# Fitting a minibinder against the sheet of an ester cyclase

The chemical problem at this site on the ester cyclase was to cover a mixed surface. Aliphatic and aromatic side chains lay among small polar ones on a β-sheet, with acidic groups and a helix nearby. An 80-residue minibinder had to bury the greasy parts without leaving the polar groups short of partners or water.

Target sequence: MAEGTGLLRRFYEEVLVGGNLALIDEFVLDDIQDHVEPMPGQPQGKDGVKFYTNVIRTAFPDLSVKLEPAFADGNLEASHVVMSGTHKGEFMGIPASGKSVQFSNTDIIRIDDGKVAEHWGSSDTLSLMQQIGAAPVAPA

Starting binder: GKIKGIYISPNGRAALIFGENRIFLAQIRVKSPTTVVLTVFIPRPARVESHEEIEFPASKLDEAIAELLRRVEEFVKEVS

Backbone model:
């Protein structure tokens, strides 16, 4: 897992799922440049990574992840990640619904001297809100 | 440049292409009950090269998927 798996996989498996938040200090730069629009209240920088992790782990404590694919070349990594869990805690102000969810992220990171320096990506948060009953279902 | 990997999700709503200092990322996300957005993102080391968002009516999701695939083909042709 750790060797040869890259920092995206370690983040998802060890930090997001595994709960080892101290690893964020180990492999994320304080001033990580995140190009993804922040959630309400999410700070910039490494604190924003911690904020995201806490939000997700609170809402989906049984989260599992699957990275397919995961690519690495030079100082870049990229992955498509499918996340599955049960809405067992508050998510963005919405009380636990007990509903099963599946949602995905696409992520690209640039690594500088062994730490994540820059992040691009996309997440279908509204689809997640629809699955937990907090937003109208998107038309098919 | 040489492509090292191409991924297109089973539902056609995400794509990732990776190779020789070039990455292509595309994802369709829901923006509202009536609108989906195709994001096309081509970062390069040290700076963002291209970032595009294209809105589609949610009723035209198939058109958004088709555009995602067209952008994949366009990128592959450019870097091959």
């Amino acid at each position: 897992m750790a060797e040869g798996t890259g920092l995206l996989r370690r983040f998802y498996e060890e930090v997001l799922v595994g709960g080892n938040l101290a690893l964020i200090d180990e492999f994320v730069l304080d001033d990580i440049q995140d190009h993804v629009e922040p959630m309400p209240g999410q700070p910039q920088g490494k604190d924003g990574v911690k904020f995201y992790t806490n939000v997700i782990r609170t809402a989906f404590p049984d989260l599992s992840v699957k990275l397919e694919p995961a690519f690495a070349d030079g100082n870049l990594e990229a992955s498509h990640v499918v996340m599955s869990g049960t809405h067992k805690g508050e998510f963005m102000g919405i009380p636990a619904s007990g509903k099963s969810v599946q949602f995905s992220n696409t992520d690209i990171i640039r690594i500088d001297d062994g730490k994540v320096a820059e992040h691009w990506g996309s997440s279908d948060t509204l689809s997640l809100m629809q699955q937990i009953g907090a937003a109208p279902v998107a038309p098919a | 440049g040489k492509i090292k990997g191409i991924y297109i999700s089973p539902n056609g709503r995400a794509a990732l292409i990776f190779g020789e200092n070039r990455i292509f990322l595309a994802q369709i996300r829901v923006k509202s009950p009536t609108t989906v957005v195709l994001t096309v993102f081509i970062p390069r080391p040290a700076r963002v090269e291209s970032h595009e968002e294209i809105e589609f009516p949610a009723s035209k999701l198939d058109e958004a998927i088709a555009e995602l695939l067209r952008r994949v083909e366009e990128f592959v042709k450019e870097v091959s």

All structures and binding effects described here were computed, and none was measured. Each step was compared with the parent, meaning the best design up to that point. Residues belong to the binder unless identified as the target's.

## The central strands

Step 1, L16H in strand 2, was predicted to be strongly deleterious. The leucine had rested against target F71, A78 and S79, and the histidine variant could not be placed reliably on the target. A polar ring was probably a poor match for this largely nonpolar patch.

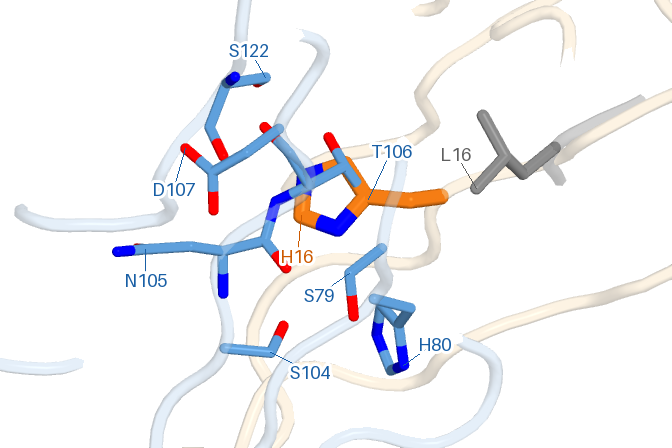
L16H laid onto the parent's pose, with the old side chain in gray, the new one in orange, and target residues including S79, H80 and T106 in blue. The close-ups each come from a single predicted structure, whose polar contacts are dashed; only those that persist from model to model count as bonds in the text.

Step 2, Q27G in strand 3, was computed to be highly favorable and became the parent. The glutamine had hydrogen-bonded to target T106 and S122, whereas glycine only grazed S122. The binder shifted, and target D124 exchanged its contacts with R29 and the V30 backbone for a hydrogen bond from N11 and a salt bridge with R13. Removing the side chain may have let the surfaces settle into a better fit, worth more than the lost bonds.

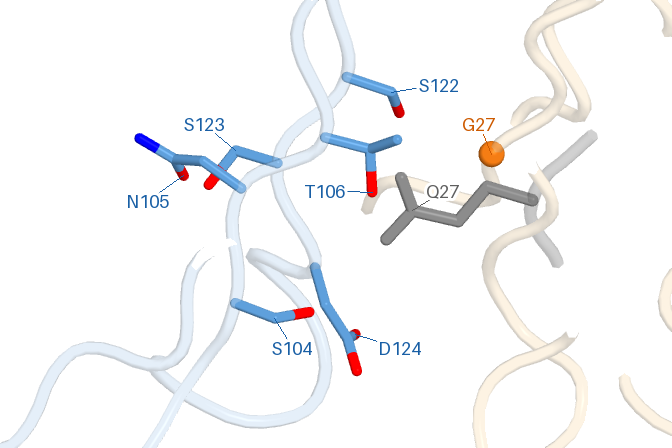
Q27G beside target T106, S122 and D124.

## The helix, loops and sheet face

In step 3, D62I in the binder's helix was predicted to destabilize the complex severely. Neither side chain kept a consistent contact with the target. Elsewhere, L61 lost target L126, L16 lost target F71 and R13 lost its hydrogen bond to target S127, although new backbone bonds formed to target D73. The effect appeared indirect, and local contacts did not explain it.

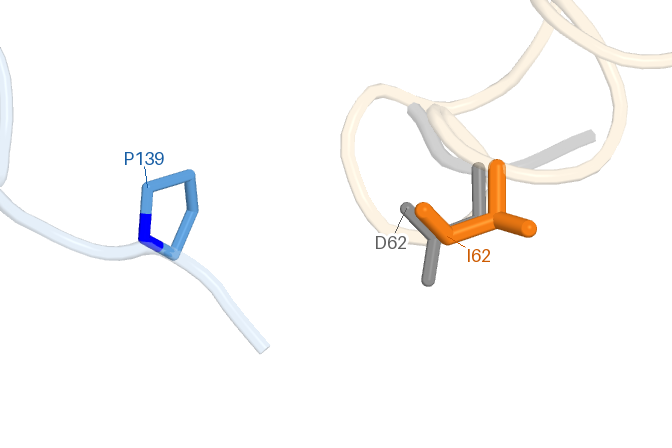
D62I, with target P139 shown.

Step 4 combined L25M/P33E and was computed to be very unfavorable. In strand 3, L25 had lain against target T106, D107, I108 and G121, and methionine traded D107 for W120. Loop position 33 was marginal to the interface with either residue. Branched leucine may have fitted the sheet better, or proline may have braced its loop, but the two effects could not be separated.

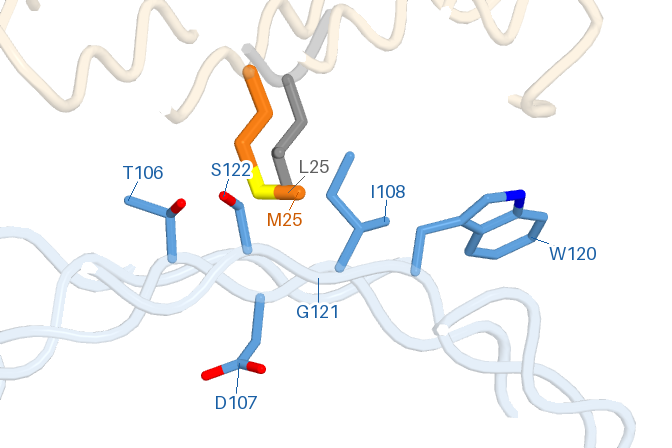
L25M among target T106, D107, I108, W120 and G121.

The loop substitutions R13M/E20H, in step 5, were predicted to be deleterious. Methionine preserved the arginine's contact with target L126 but could supply neither its salt bridge to target D124 nor its hydrogen bond to target S127. Position 20 gave up only a glancing contact with target D73. Loss of the arginine's polar interactions was the likelier cause, though it was not tested alone.

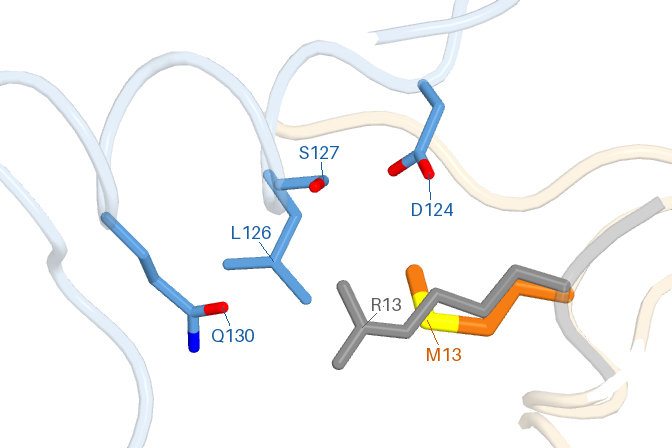
R13M near target D124, L126 and S127.

For A15L/E53F in step 6, the prediction was a large destabilization. In strand 5, phenylalanine removed a negative charge close to target E37 but only brushed that residue and target H35. In strand 2, leucine lost the alanine's faint contact with target T106. R13 also lost its salt bridge to target D124, and Y7 lost target P69, suggesting that the added bulk disturbed the fit more than charge relief helped it.

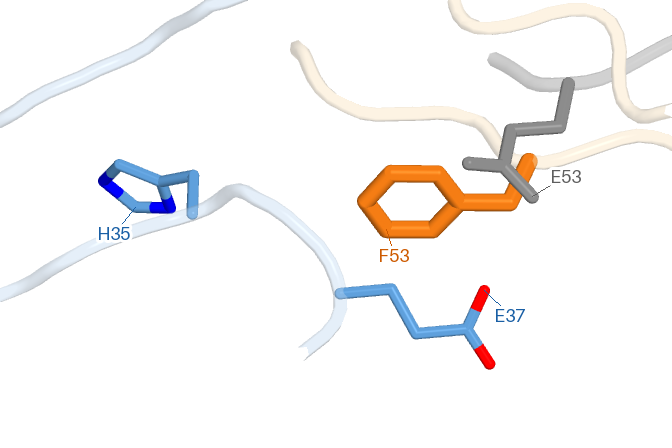
E53F beside target H35 and E37.

Step 7 introduced A15E/L25E/F41A/A58R, which was predicted to be severely deleterious. No dependable binding arrangement emerged. In the parent, L25 had covered the area around target I108, and F41 in strand 4 had met target H35, W120 and G121, while both alanines were peripheral. Burying a carboxylate while stripping away a nearby ring was plausibly costly, although no single substitution could be blamed.

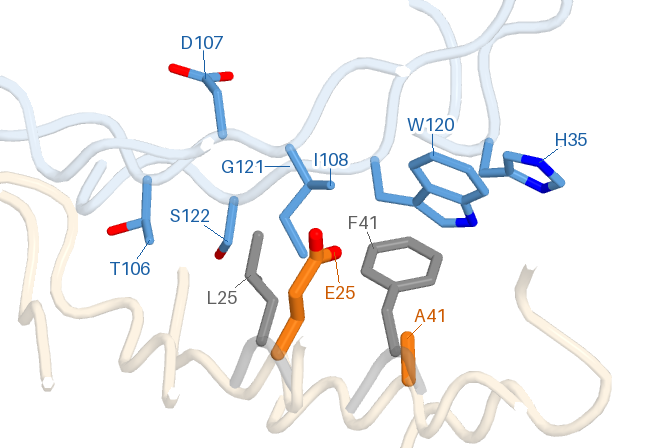
L25E and F41A laid onto the parent's pose, near target H35, T106, I108 and W120.

## The aromatic positions and adjoining loops

Y7T in strand 1, step 8, was computed to be strongly unfavorable. Tyrosine had leaned on target P69 and H80 and hydrogen-bonded to the histidine. Threonine still touched both but lacked the bond, and R13 lost its contacts with target L126 and S127. From this step alone, either the missing ring or the missing hydrogen bond could have been responsible.

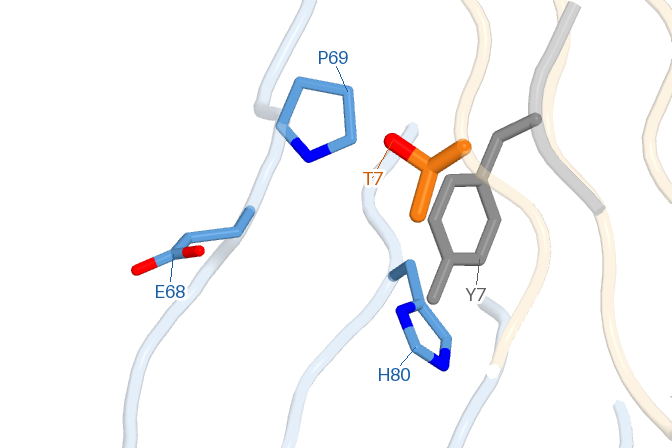
Y7T next to target E68, P69 and H80.

Step 9, F18W/I28F/S32V/F41L, was predicted to destabilize the complex greatly, and the variant had no reliable placement. F18 in strand 2 had spanned target F71, A72, D73, L76 and A78, while I28 and S32 in strand 3 had scarcely reached the target. The larger rings may have crowded the interface or the binder's own fold, but the simultaneous change at F41 left the cause open.

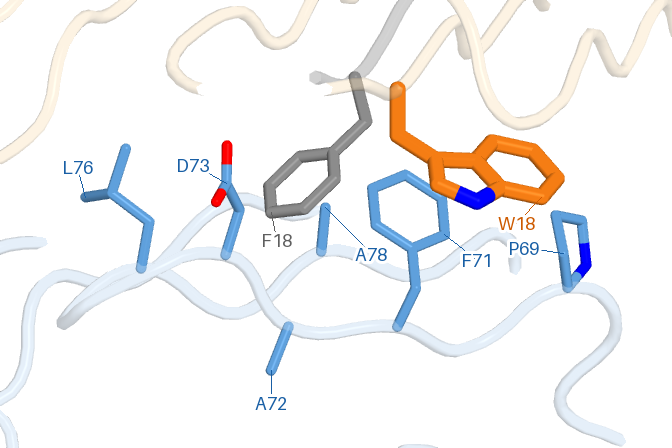
F18W with target F71, A72, D73, L76 and A78.

In step 10, the loop substitution N21L was predicted to be highly deleterious. The asparagine had no persistent target contact, yet the leucine variant could not be positioned with confidence. The contacts offered no explanation. One possibility was a role in shaping the turn, since asparagine adopts backbone angles that leucine tolerates poorly.

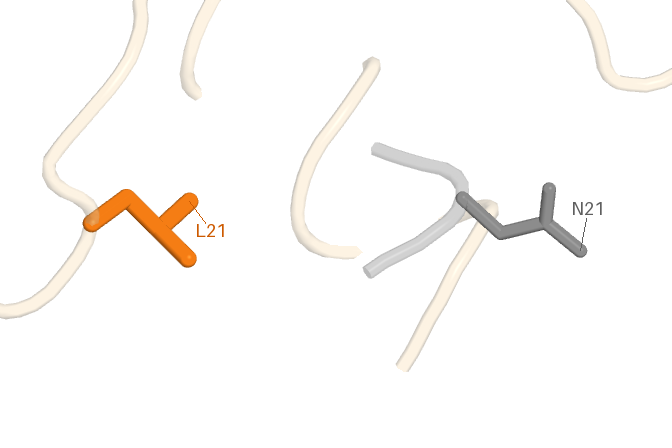
N21L laid onto the parent's pose, with no target residue close enough to draw.

Step 11 paired F41V/A58L, was predicted to be beneficial, and supplied the next parent. Valine retained target W120 while giving up H35 and G121. At loop position 58, where alanine had skimmed target V137 and P139, leucine reached L126 on the target's helix. The N21 backbone also gained a hydrogen bond to target D73, which lost its salt bridge with K4. The new leucine-to-leucine contact may have outweighed the losses, although neither substitution was isolated.

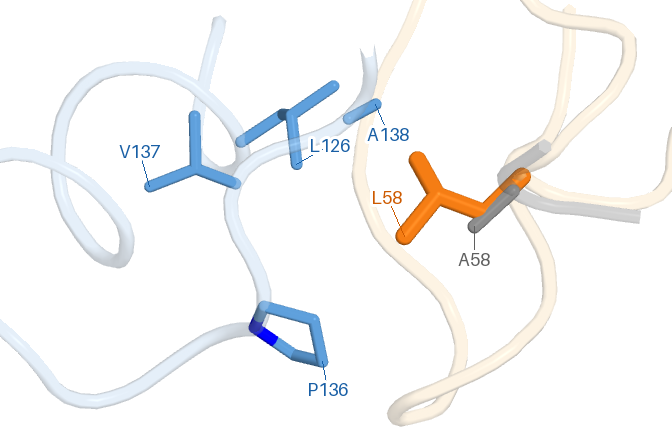
A58L near target L126, P136, V137 and A138.

F18K, step 12, was computed to be favorable and was carried forward. In this parent, phenylalanine touched only target P69 and F71. Lysine kept the F71 contact, hydrogen-bonded to the backbone of target A72 and formed a salt bridge with target D73, while L16 regained target F71. Lysine seemed to suit this boundary because its methylenes could lie against a ring while its charged tip reached polar partners.

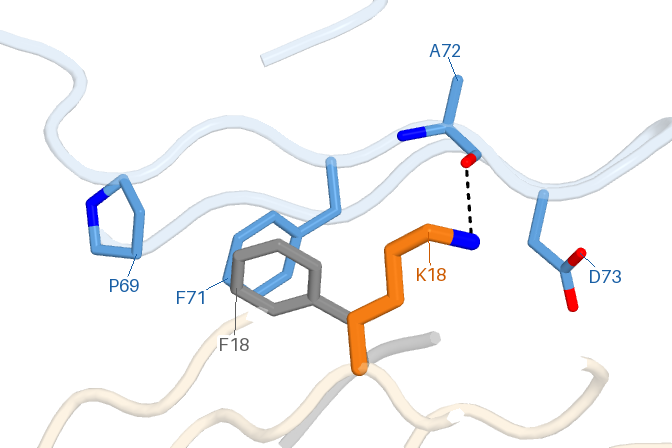
F18K beside target P69, F71, A72 and D73.

Step 13, Y7F, was predicted to be neutral, so the parent stayed unchanged. Phenylalanine maintained the contacts with target P69 and H80 without the hydrogen bond. Taken with Y7T, this suggested that the ring mattered at position 7 and the hydroxyl was dispensable.

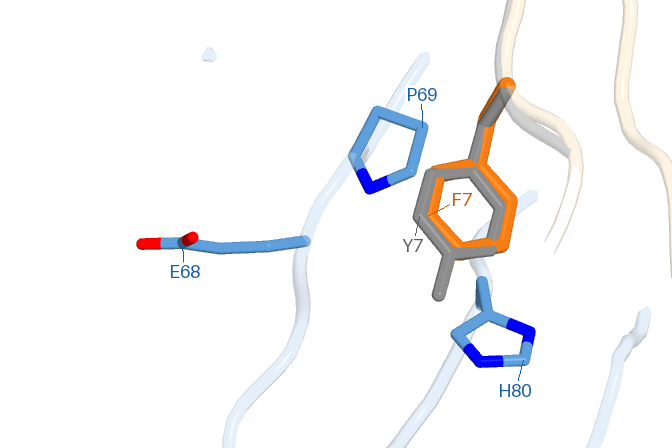
Y7F alongside target E68, P69 and H80.

## The rims of the interface

Step 14, I17V/K18L/P43I/L58Y, was computed to be very unfavorable. L18 still met target F71 but lost the lysine's polar links to target A72 and D73, and V17 lost a faint contact with F71. In strand 4, I43 added target L76, while Y58 kept target L126 and exchanged P136 for a hydrogen bond to Q130. Removing the lysine's charge was a plausible cost, though the other substitutions may have contributed.

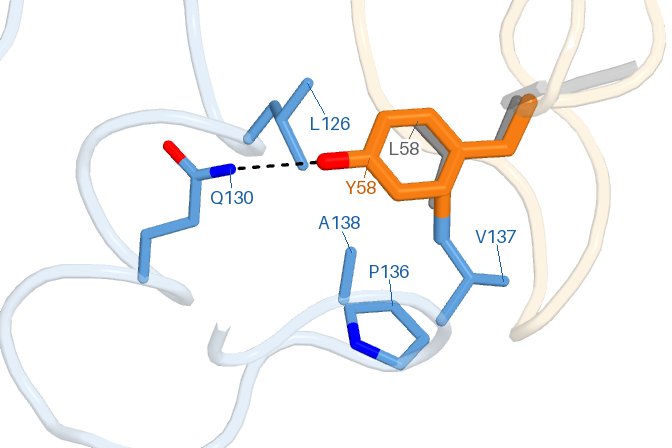
L58Y near target L126, Q130 and P136.

Y7F/V30L/P43T/P45N, step 15, was predicted to stabilize the complex and became the parent. In strand 3, L30 preserved the backbone hydrogen bond to target T125 and the contacts with T125 and L126, and its extra length reached target M129. T43 moved from target I108 and W120 to L76, while V41 picked up I108. N45 only grazed target D73, but neighboring A46 gained a backbone hydrogen bond to it. K18 lost its bond to target A72. Since Y7F alone had been neutral, the benefit probably arose among the other three substitutions.

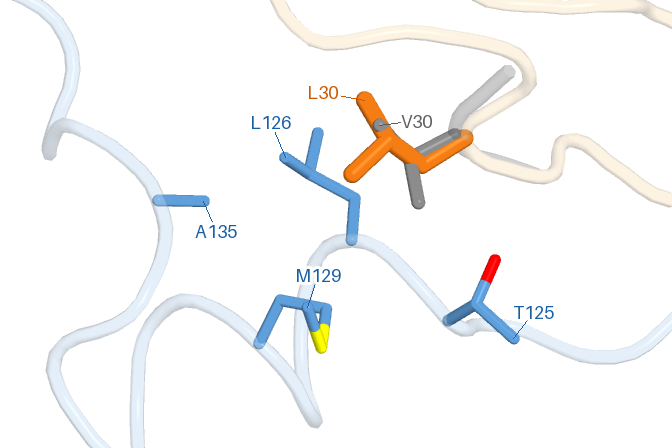
V30L against target T125, L126, M129 and A135.

In step 16, V48K in strand 5 had essentially no computed effect and was not retained. Both side chains lay against target W120, so the hydrocarbon portion of lysine apparently stood in for valine. Its charge gained no partner on the target.

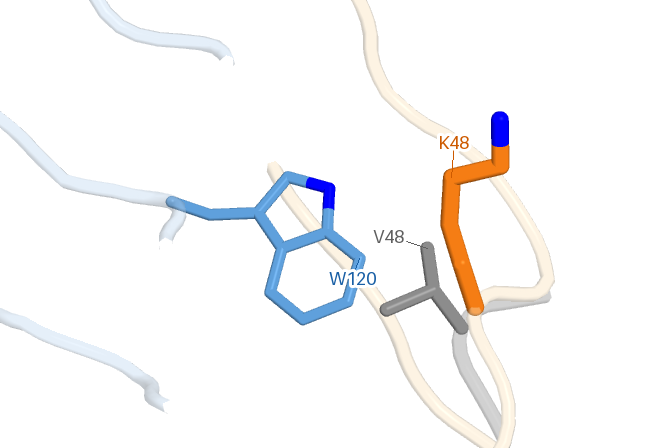
V48K beside target W120.

Step 17, L30Y, was predicted to be neutral, and leucine stayed. Tyrosine kept the backbone bond and the contacts with target T125, L126 and M129, and added target A135, while A46 lost some contact with target D73. Extra bulk appeared to be tolerated here without improving on leucine.

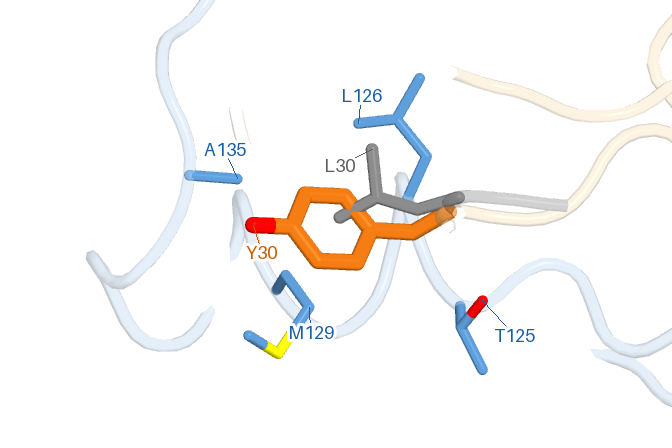
L30Y among target T125, L126, M129 and A135.

## The whole interface

The best design overall came from step 15 and carried Y7F/F18K/Q27G/V30L/F41V/P43T/P45N/A58L. It was computed to be far more favorable than the start, with a confidently modelled interface.

Final binder: GKIKGIFISPNGRAALIKGENRIFLAGIRLKSPTTVVLTVVITRNARVESHEEIEFPLSKLDEAIAELLRRVEEFVKEVS

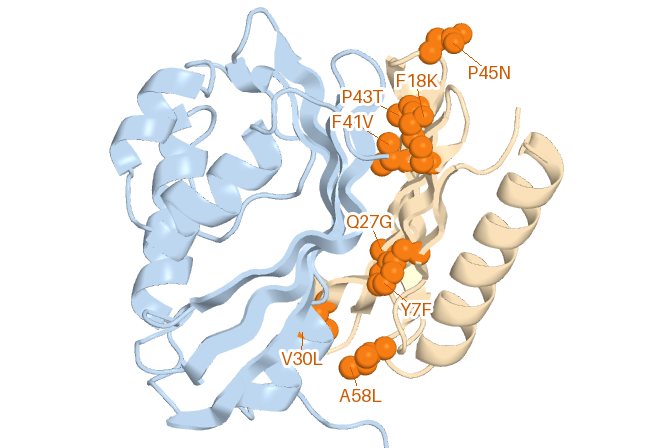
The final complex, with the target in pale blue, the binder in pale orange, and side chains that differ from the start as orange spheres.

The predictions favored a nonpolar center, with L16, I23 and L25 covering the target's sheet around F71, A78, T106 and I108, and glycine in place of glutamine at position 27. Beside this center they favored an aromatic ring at position 7 against target P69 and H80. The target's helix was met by hydrophobic residues at 30, 58 and 61, all touching its L126, while valines at 41 and 48 sufficed against target W120.

At the acidic edges, the predictions favored long, positively charged side chains: R13 by target D124 and K18 by target D73, although only the arginine retained its salt bridge in the final model. Backbone hydrogen bonds from positions 30 and 46 to target T125 and D73 completed the rims. The variants to avoid, by these predictions, were those that put polar groups in the center, removed the ring at 7 or the charges at 13 and 18, or placed greasy residues at N21 and D62, which mattered even without steady side-chain contact with the target.